A helix that displays small and branched hydrophobic side chains between lysines and glutamates poses a problem of both shape and charge. A binder has to cover a narrow nonpolar strip while accommodating charges of both signs along its edges. Here that surface belongs to the general stress protein CsbD from Methylobacterium, and the binder is an antibody Fv. All structures and changes in binding described below are computational predictions, not experimental observations.

Target sequence: MSSTTDKIKGLANEAVGNVKQGIGNVTDNDKLKAEGKAQELKGETQKTVGDAKDGVKNAADTVKSKL

Starting Fv: VH: EVTLKESGPALVKPTQTLTLTCTFSGFLFNNKHLAIGWIRQPPGKALEWLANIYSIGPIAYNPSLKNRLTISKDTSKNQVVLTMTNMDPVDTATYYCARLEAYAYDVWGQGTMVTVSS VL: DIQMTQSPSSLSASVGDRVTITCLASEDIYDILAWYQQKPGKAPKLLIYAASVLQSGVPSRFSGSGSGTDYTLTISSLQPEDFATYYCQQLGDAIVTFGGGTKVEIK

Here is the predicted structure of the unmutated complex.
């Protein structure tokens, strides 16, 4: 799975998770709030994986350019 | 008011490259959850996604068309440009640009009809 | 790629009918799903995002439901202006996939 795919999936899950939390708060629905929070955290993890993959590539490219 | 408008040629010959420009206004293209996408629709057929370009950089292409597509943005001009190489009569369609927000396309251009014919 | 199977491909209904349209995803899309209405010669119009949230300005007779792989658009009481083609759309895998569409026609 590419770093780009991880980032986009993460952003999408973060956004939809936030929507669910907002609705859960307004409707006093603890289950929906919890589901939304879990999805938001999943999205943050997926985005972090994508960012980490880019960081490793950037570090590798920097080392290569100095050889 | 948020608007998007497609511009480009109405007629393209087989093997030529199509260049389409999406000009947008009424919002800042600076939120990590925003993207501009291109979607096409052959006459009488279903919608087919082509590409997204996100405000913060990521680009995604339809995997079956990725070798033919290039998408770019010029934020200073409020423009997104799609290039599609090696056009064929089967690529005849209405081409839309649309804004992705909350991972759905909430605002669409009117569409531009592109005919690929000798 | 996540496949989207939309059914039915067409249906005939009368004003006042309850209409149900289904989209099945080949894998979990985590409610990252939207519904669109399209009339001939016009661009699609967003109805529902995040599987169940009504877009601003969309009448309350439209509703979205479902989770995981199974999603449904319901029109509780069909109106004359609702005769159109409807599409679902997912982005759960960073690739955008539209359903094949459902044409809703007057009976």
């Amino acid at each position: 799975m590419s770093s780009t795919t991880d980032k986009i999936k993460g952003l999408a899950n973060e956004a939809v998770g936030n929507v669910k939390q907002g609705i859960g708060n307004v409707t006093d629905n603890d289950k929906l709030k919890a589901e939304g929070k879990a999805q938001e955290l999943k999205g943050e993890t997926q985005k972090t994986v994508g960012d980490a993959k880019d960081g490793v590539k950037n570090a590798a490219d920097t080392v290569k350019s100095k050889l | 008011e948020v608007t998007l408008k497609e511009s480009g040629p109405a007629l393209v010959k087989p093997t030529q490259t199509l260049t389409l420009t999406c000009t947008f206004s009424g919002f800042l293209f600076n939120n990590k959850h925003l993207a501009i996408g291109w979607i096409r629709q052959p006459p009488g057929k279903a919608l087919e996604w082509l590409a997204n370009i996100y405000s913060i950089g990521p680009i995604a292409y339809n995997p079956s068309l990725k070798n033919r597509l290039t998408i770019s943005k010029d934020t200073s001009k409020n423009q997104v440009v799609l290039t599609m190489t090696n056009m064929d009569p089967v690529d005849t369609a209405t081409y839309y640009c649309a804004r992705l927000e909350a991972y759905a396309y909430d605002v669409w251009g009117q569409g531009t009809m592109v005919t690929v014919s000798s | 790629d996540i496949q989207m199977t939309q059914s039915p491909s067409s249906l005939s209904a009368s004003v006042g009918d309850r209409v149900t349209i289904t989209c099945l995803a080949s894998e979990d899309i985590y409610d990252i799903l939207a519904w669109y209405q399209q009339k001939p010669g016009k661009a699609p119009k967003l109805l529902i995002y995040a599987a169940s949230v009504l877009q601003s300005g969309v009448p309350s007779r439209f509703s979205g439901s479902g989770s995981g792989t199974d999603y449904t658009l319901t029109i509780s009481s069909l109106q004359p202006e609702d005769f159109a083609t409807y599409y679902c759309q997912q982005l759960g895998d960073a690739i955008v996939t539209f359903g094949g569409g459902t044409k809703v026609e007057i009976k």

Residues are numbered sequentially along each chain, not by an antibody scheme. Binder residues are marked VH or VL, and each variant is compared with the parent, the best design so far.

The first variant carries VL D31E. In CDR-L1, Asp31 forms a salt bridge with target Lys20 while lying near the like-charged target Glu35. The variant ranks worse, and the model cannot place it reliably. With no contacts to inspect, one can only suggest that the longer acid fits poorly between these two charges.

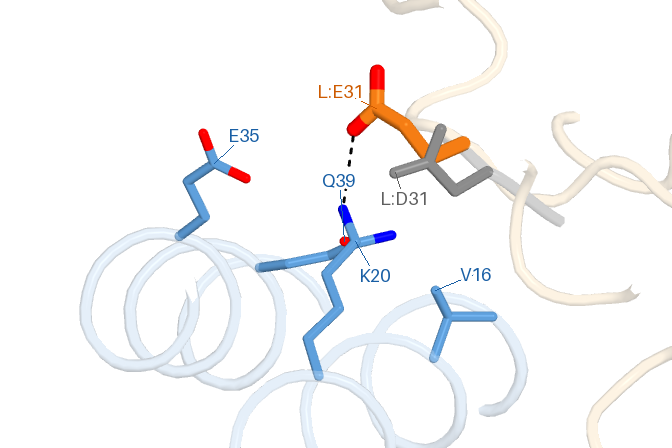
VL D31E is shown with the old side chain in gray, the new one in orange, and target Val16, Lys20, Glu35 and Gln39 in blue. Only one of the repeated predictions is pictured each time, with dashes for its possible hydrogen bonds; the text counts only contacts that most of the models share.

VH Y103S removes a CDR-H3 ring that rests against target Leu11, Ala12 and Ala15. This variant scores above the parent and replaces it. The serine only grazes target Val16, but CDR-H2 gains contacts: VH Tyr54 and Ile56 reach target Leu11, and VH Pro58 meets target Lys7. The bulky ring may have kept the neighboring loop from settling against the helix.

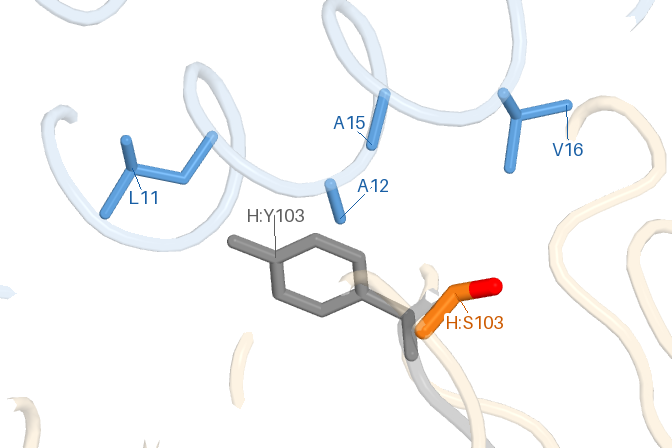
VH Y103S is shown beside target Leu11, Ala12, Ala15 and Val16.

Next door, VH A102L enlarges an alanine that lightly brushes target Ala15. The edit is predicted to weaken binding greatly, so alanine stays. No dependable bound structure emerges, but a plausible reading is that leucine has no room here. A light contact need not mean an empty pocket.

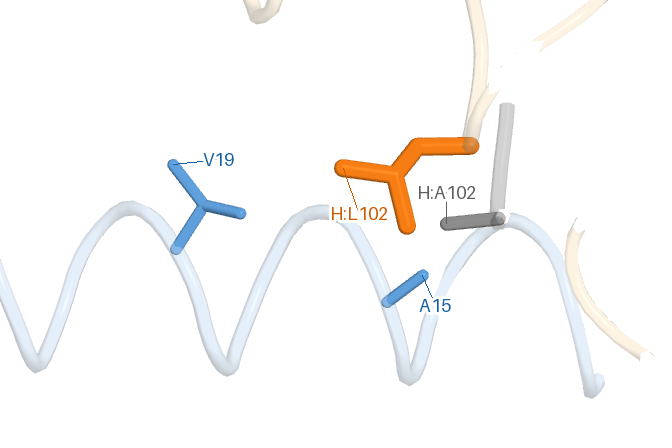
VH A102L appears with target Ala15 and Val19.

In CDR-H1, VH K32Y replaces a lysine that lies against target Leu11 and pairs with target Glu14. The variant ranks far worse, and its placement on the target is uncertain. A rigid aromatic ring may be a poor substitute for a flexible chain with a charged tip.

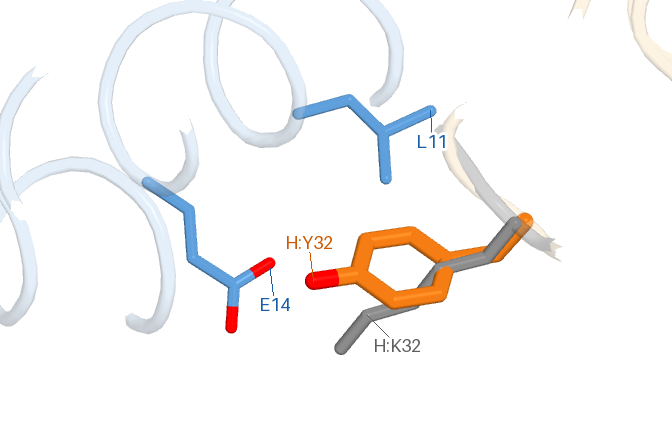
VH K32Y, overlaid on the parent's pose, is shown near target Leu11 and Glu14.

VL D93K reverses a charge in CDR-L3, where the aspartate makes only glancing contact with target Thr5 and Lys9. It comes out far behind in the prediction, with no trustworthy complex to examine. Repulsion from target Lys9 is a reasonable suspect, since charges interact even without close packing.

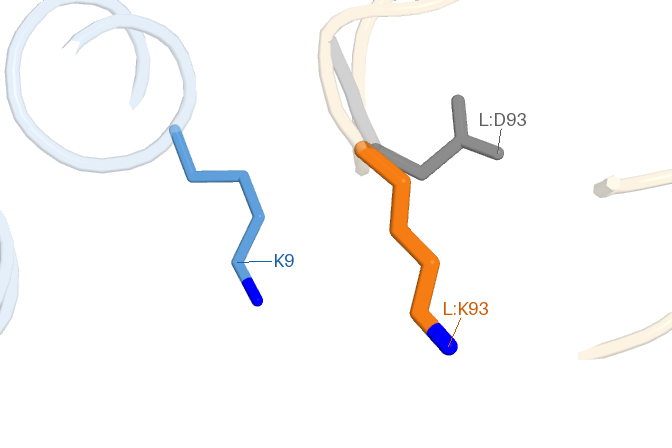
VL D93K is drawn with target Lys9.

VH Y54E puts an acid in place of the CDR-H2 ring that covers target Ile8 and Leu11. The variant scores far below the parent and is set aside. The model finds no convincing way to dock it, probably because a carboxylate gives up nonpolar contact and is costly to strip of water beside two hydrophobic residues.

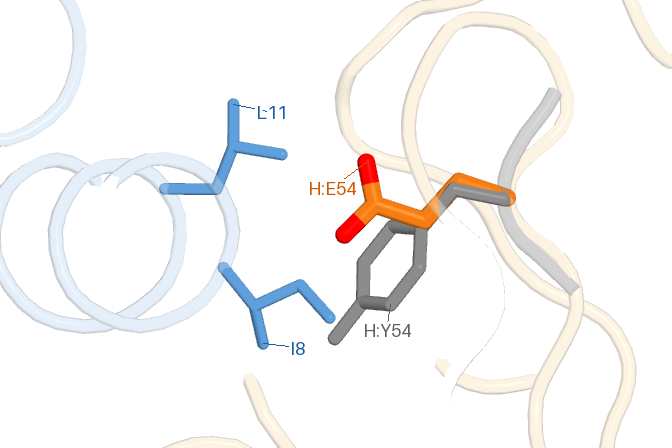
VH Y54E, superimposed on the parent's pose, appears with target Ile8 and Leu11.

VL G92A adds a methyl group to a CDR-L3 glycine that just reaches target Lys9. It ranks better and is carried forward. The alanine touches that lysine just as lightly. Elsewhere, VL Ala50 gains target Val19, while VH His33 loses target Ala15 and VH Ile56 loses target Leu11. These shifts do not clearly explain the gain, though alanine may steady the loop by restricting its backbone.

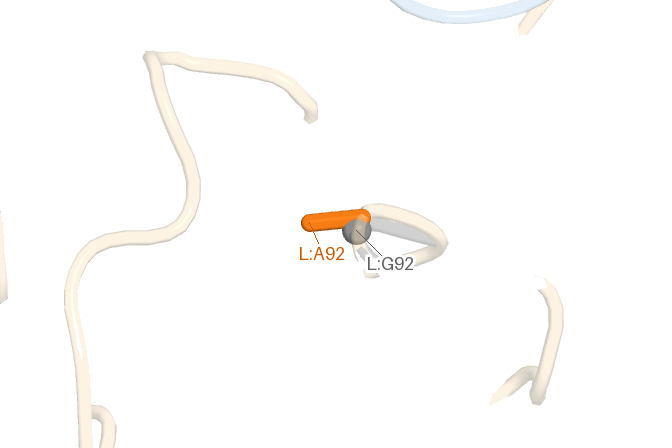
VL G92A is shown with no target residue close enough to draw.

VL Y30D changes a CDR-L1 tyrosine that, in the current parent, holds target Gln39 through a backbone hydrogen bond. The edit is predicted to strengthen binding and joins the parent. Aspartate keeps that bond and adds a salt bridge to target Lys42. In the other chain, VH His33 gains a hydrogen bond to target Glu14 and recovers target Ala15, and VH Ile56 returns to target Leu11, although VL Ala50 loses target Val16. Both the new charge pair and the wider adjustment could contribute.

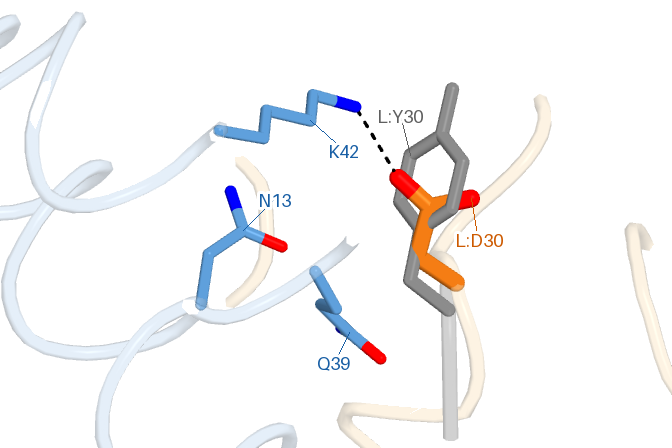
VL Y30D is shown with target Asn13, Gln39 and Lys42.

The next variant combines VH P58L + VH S103I + VL D30S. In the parent, VH Pro58 sits against target Lys7 and Ile8, VH Ser103 skims target Ala12, Ala15 and Val16, and VL Asp30 engages target Gln39 and Lys42. The combination comes out ahead in the prediction, and all three edits are kept.

VH Leu58 retains the proline's contacts and extends to target Thr4, while VH Ile103 settles onto target Ala12 and Val16. VL Ser30 keeps the backbone bond but gives up the salt bridge. Also lost are the VH His33 hydrogen bond and the packing of VH Ile56 against target Leu11 and of VL Tyr49 against target Val19. Better aliphatic packing may outweigh these losses, but no single edit can be credited.

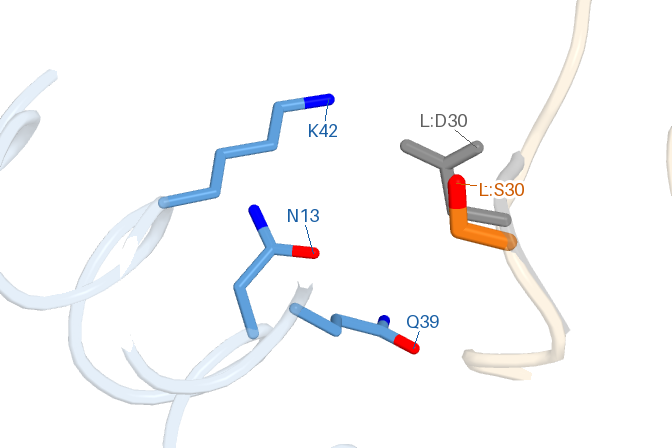
VL D30S, one of the three edits, appears with target Asn13, Gln39 and Lys42.

VH K32E reverses the charge of the lysine that still leans on target Leu11 and pairs with target Glu14. The variant scores above the parent and takes its place. Glutamate preserves the leucine contact and forms a salt bridge with target Lys47, while VH His33 regains its hydrogen bond to target Glu14. These gains apparently outweigh having two acids close together. An existing salt bridge does not settle which charge suits a position when partners of both signs are in reach.

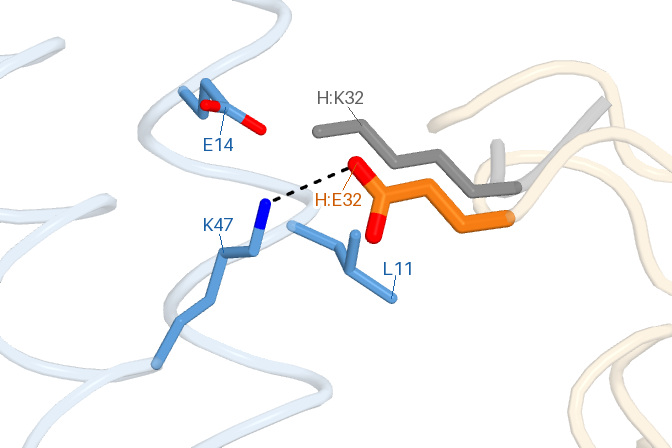
VH K32E is drawn among target Leu11, Glu14 and Lys47.

VH H33V replaces the adjacent histidine, which contacts target Leu11 as well as bonding to target Glu14. The variant ranks about level with the parent, so histidine stays. Valine makes no hydrogen bond and hardly reaches the leucine. The lost bond may be worth little because water can satisfy the same groups.

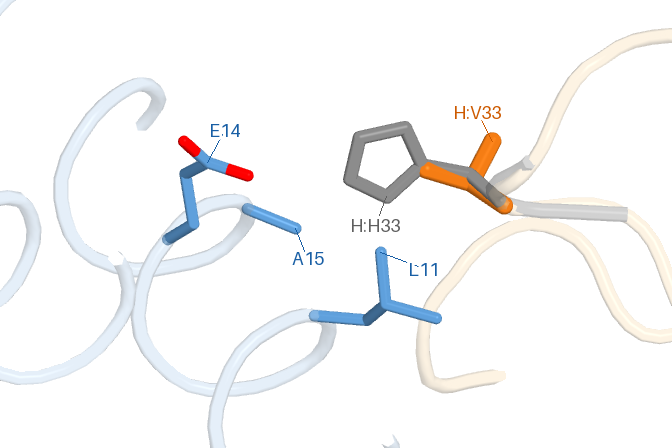
VH H33V is shown beside target Leu11, Glu14 and Ala15.

VL D31S removes the acid that pairs with target Lys20 near target Glu35. Predicted binding is essentially unchanged, and the parent stands. Serine has only faint contact with target Val16 and Lys20. Losing an attraction and a repulsion together may cancel out, which would fit a position that tolerates a short neutral residue better than the longer glutamate.

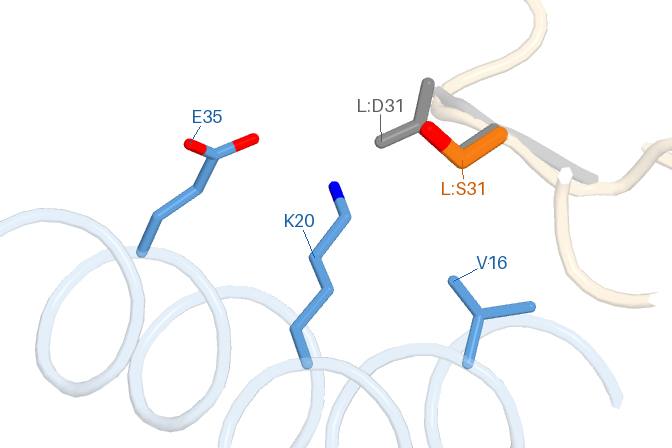
VL D31S appears with target Val16, Lys20 and Glu35.

In CDR-L2, VL V53D introduces a charge where valine brushes target Val19 and Ile23. It scores about the same as the parent and is not adopted. The aspartate and VL Tyr49 now both lie against target Val19, and VL Ala50 regains target Val16. The cost of holding a charge beside a nonpolar surface may offset the extra packing.

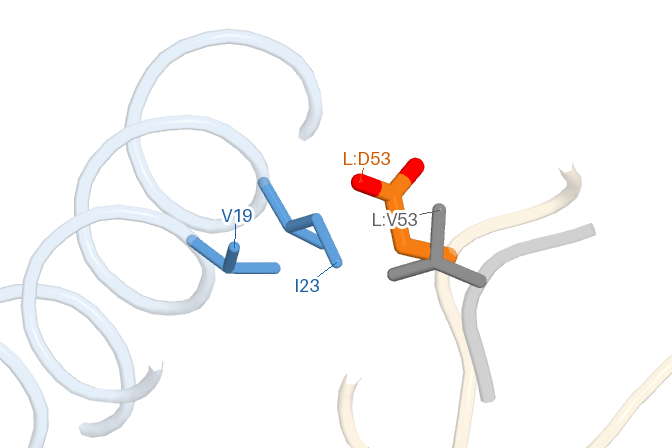
VL V53D is shown with target Val19 and Ile23.

VL A94G deletes the methyl group of a CDR-L3 alanine that nestles against target Thr5 and Ile8. The prediction is roughly a tie, and alanine is retained. Glycine is left with marginal contacts to target Ile8 and Lys9, suggesting that the methyl group's packing contributes little overall.

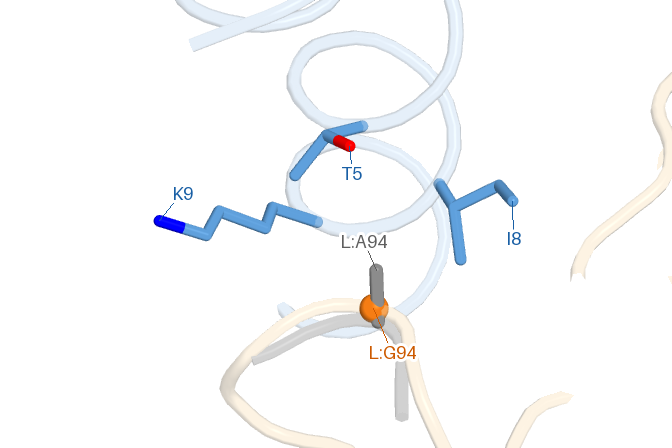
VL A94G is drawn beside target Thr5, Ile8 and Lys9.

VH Y105F takes the hydroxyl from a CDR-H3 tyrosine that has no consistent contact with the target. The variant ranks alongside the parent, which is kept. Phenylalanine does not engage the target either, so the hydroxyl seems to matter little to the interface.

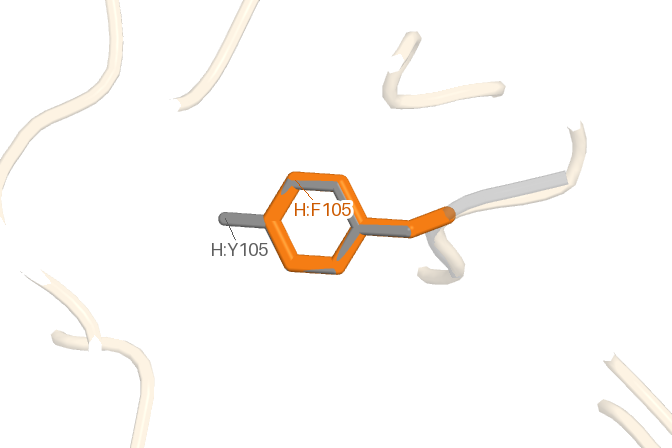
VH Y105F is shown with no target residue within drawing range.

VL S30F puts a ring in place of the serine whose backbone bonds to target Gln39. It comes out about even in the prediction, and serine remains. Phenylalanine makes the same bond, as tyrosine and aspartate do. A main-chain interaction can survive very different side chains, which probably accounts for this tolerance.

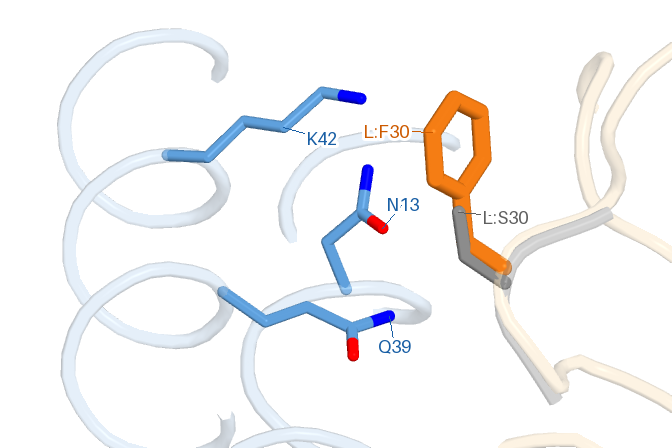
VL S30F appears near target Asn13, Gln39 and Lys42.

VL I32H replaces a CDR-L1 isoleucine that fits against target Ala12, Asn13 and Val16. The edit is predicted to weaken binding and is dropped. Histidine touches the same residues and adds hydrogen bonds to the backbone of target Ala12 and Asn13 and to the side chain of that asparagine. The contacts alone do not explain the decline, but burying a polar ring may cost more than its new bonds repay.

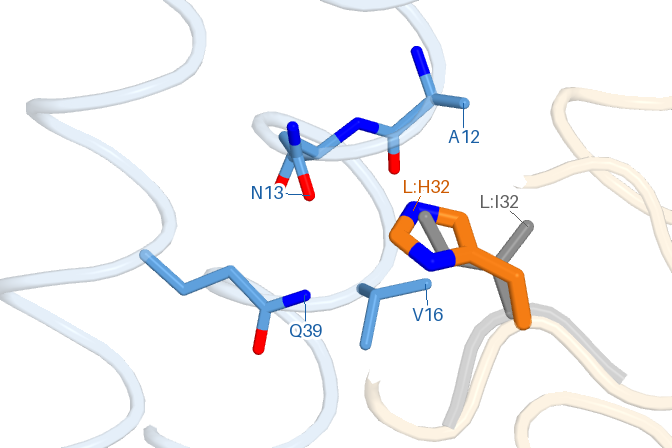
VL I32H is shown with target Ala12, Asn13, Val16 and Gln39.

The best design overall is the parent established by VH K32E. It differs from the start by VH K32E + P58L + Y103I and VL Y30S + G92A. It ranks far better than the starting Fv, and its interface is modelled with confidence.

Final Fv: VH: EVTLKESGPALVKPTQTLTLTCTFSGFLFNNEHLAIGWIRQPPGKALEWLANIYSIGLIAYNPSLKNRLTISKDTSKNQVVLTMTNMDPVDTATYYCARLEAIAYDVWGQGTMVTVSS VL: DIQMTQSPSSLSASVGDRVTITCLASEDISDILAWYQQKPGKAPKLLIYAASVLQSGVPSRFSGSGSGTDYTLTISSLQPEDFATYYCQQLADAIVTFGGGTKVEIK

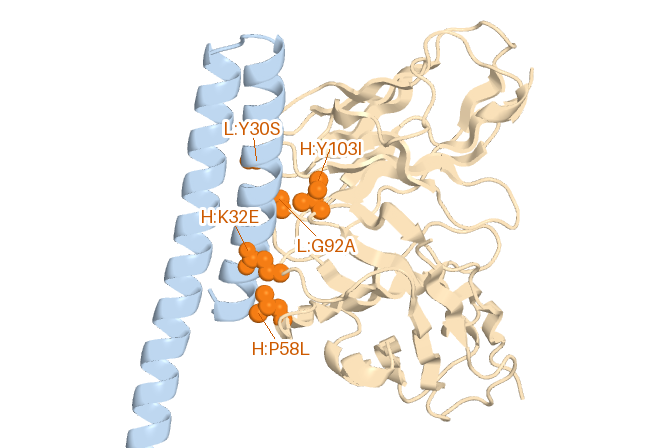
The whole final complex is shown with the target in pale blue, the binder in pale orange, and side chains that differ from the start as orange spheres.

For this target, the predictions favor a binder that covers the helix's nonpolar strip with hydrophobic side chains of suitable size. An aromatic VH Tyr54 lies over target Ile8 and Leu11, and an aliphatic VL Ile32 meets target Ala12 and Val16. VH Leu58 and Ile103, favored as part of a combined variant, add packing around target Thr4 to Ile8 and at target Ala12 and Val16, while VL Ala50 reaches target Val19. Alanine is preferred to leucine at VH 102 and to glycine at VL 92.

Along the edges, the predictions favor an acid at VH 32, within reach of target Lys47, and aspartate over lysine at VL 93, near target Lys9. VL 30 holds target Gln39 through its backbone and accepts varied side chains, whereas VL 31 does best with a short one. VH 33 and 105 and VL 53 and 94 tolerate the edits tried. The changes to avoid are charged or polar replacements at VH 54 and VL 32, extra bulk at VH 102, tyrosine at VH 32 or 103, a longer acid at VL 31, and a positive charge at VL 93.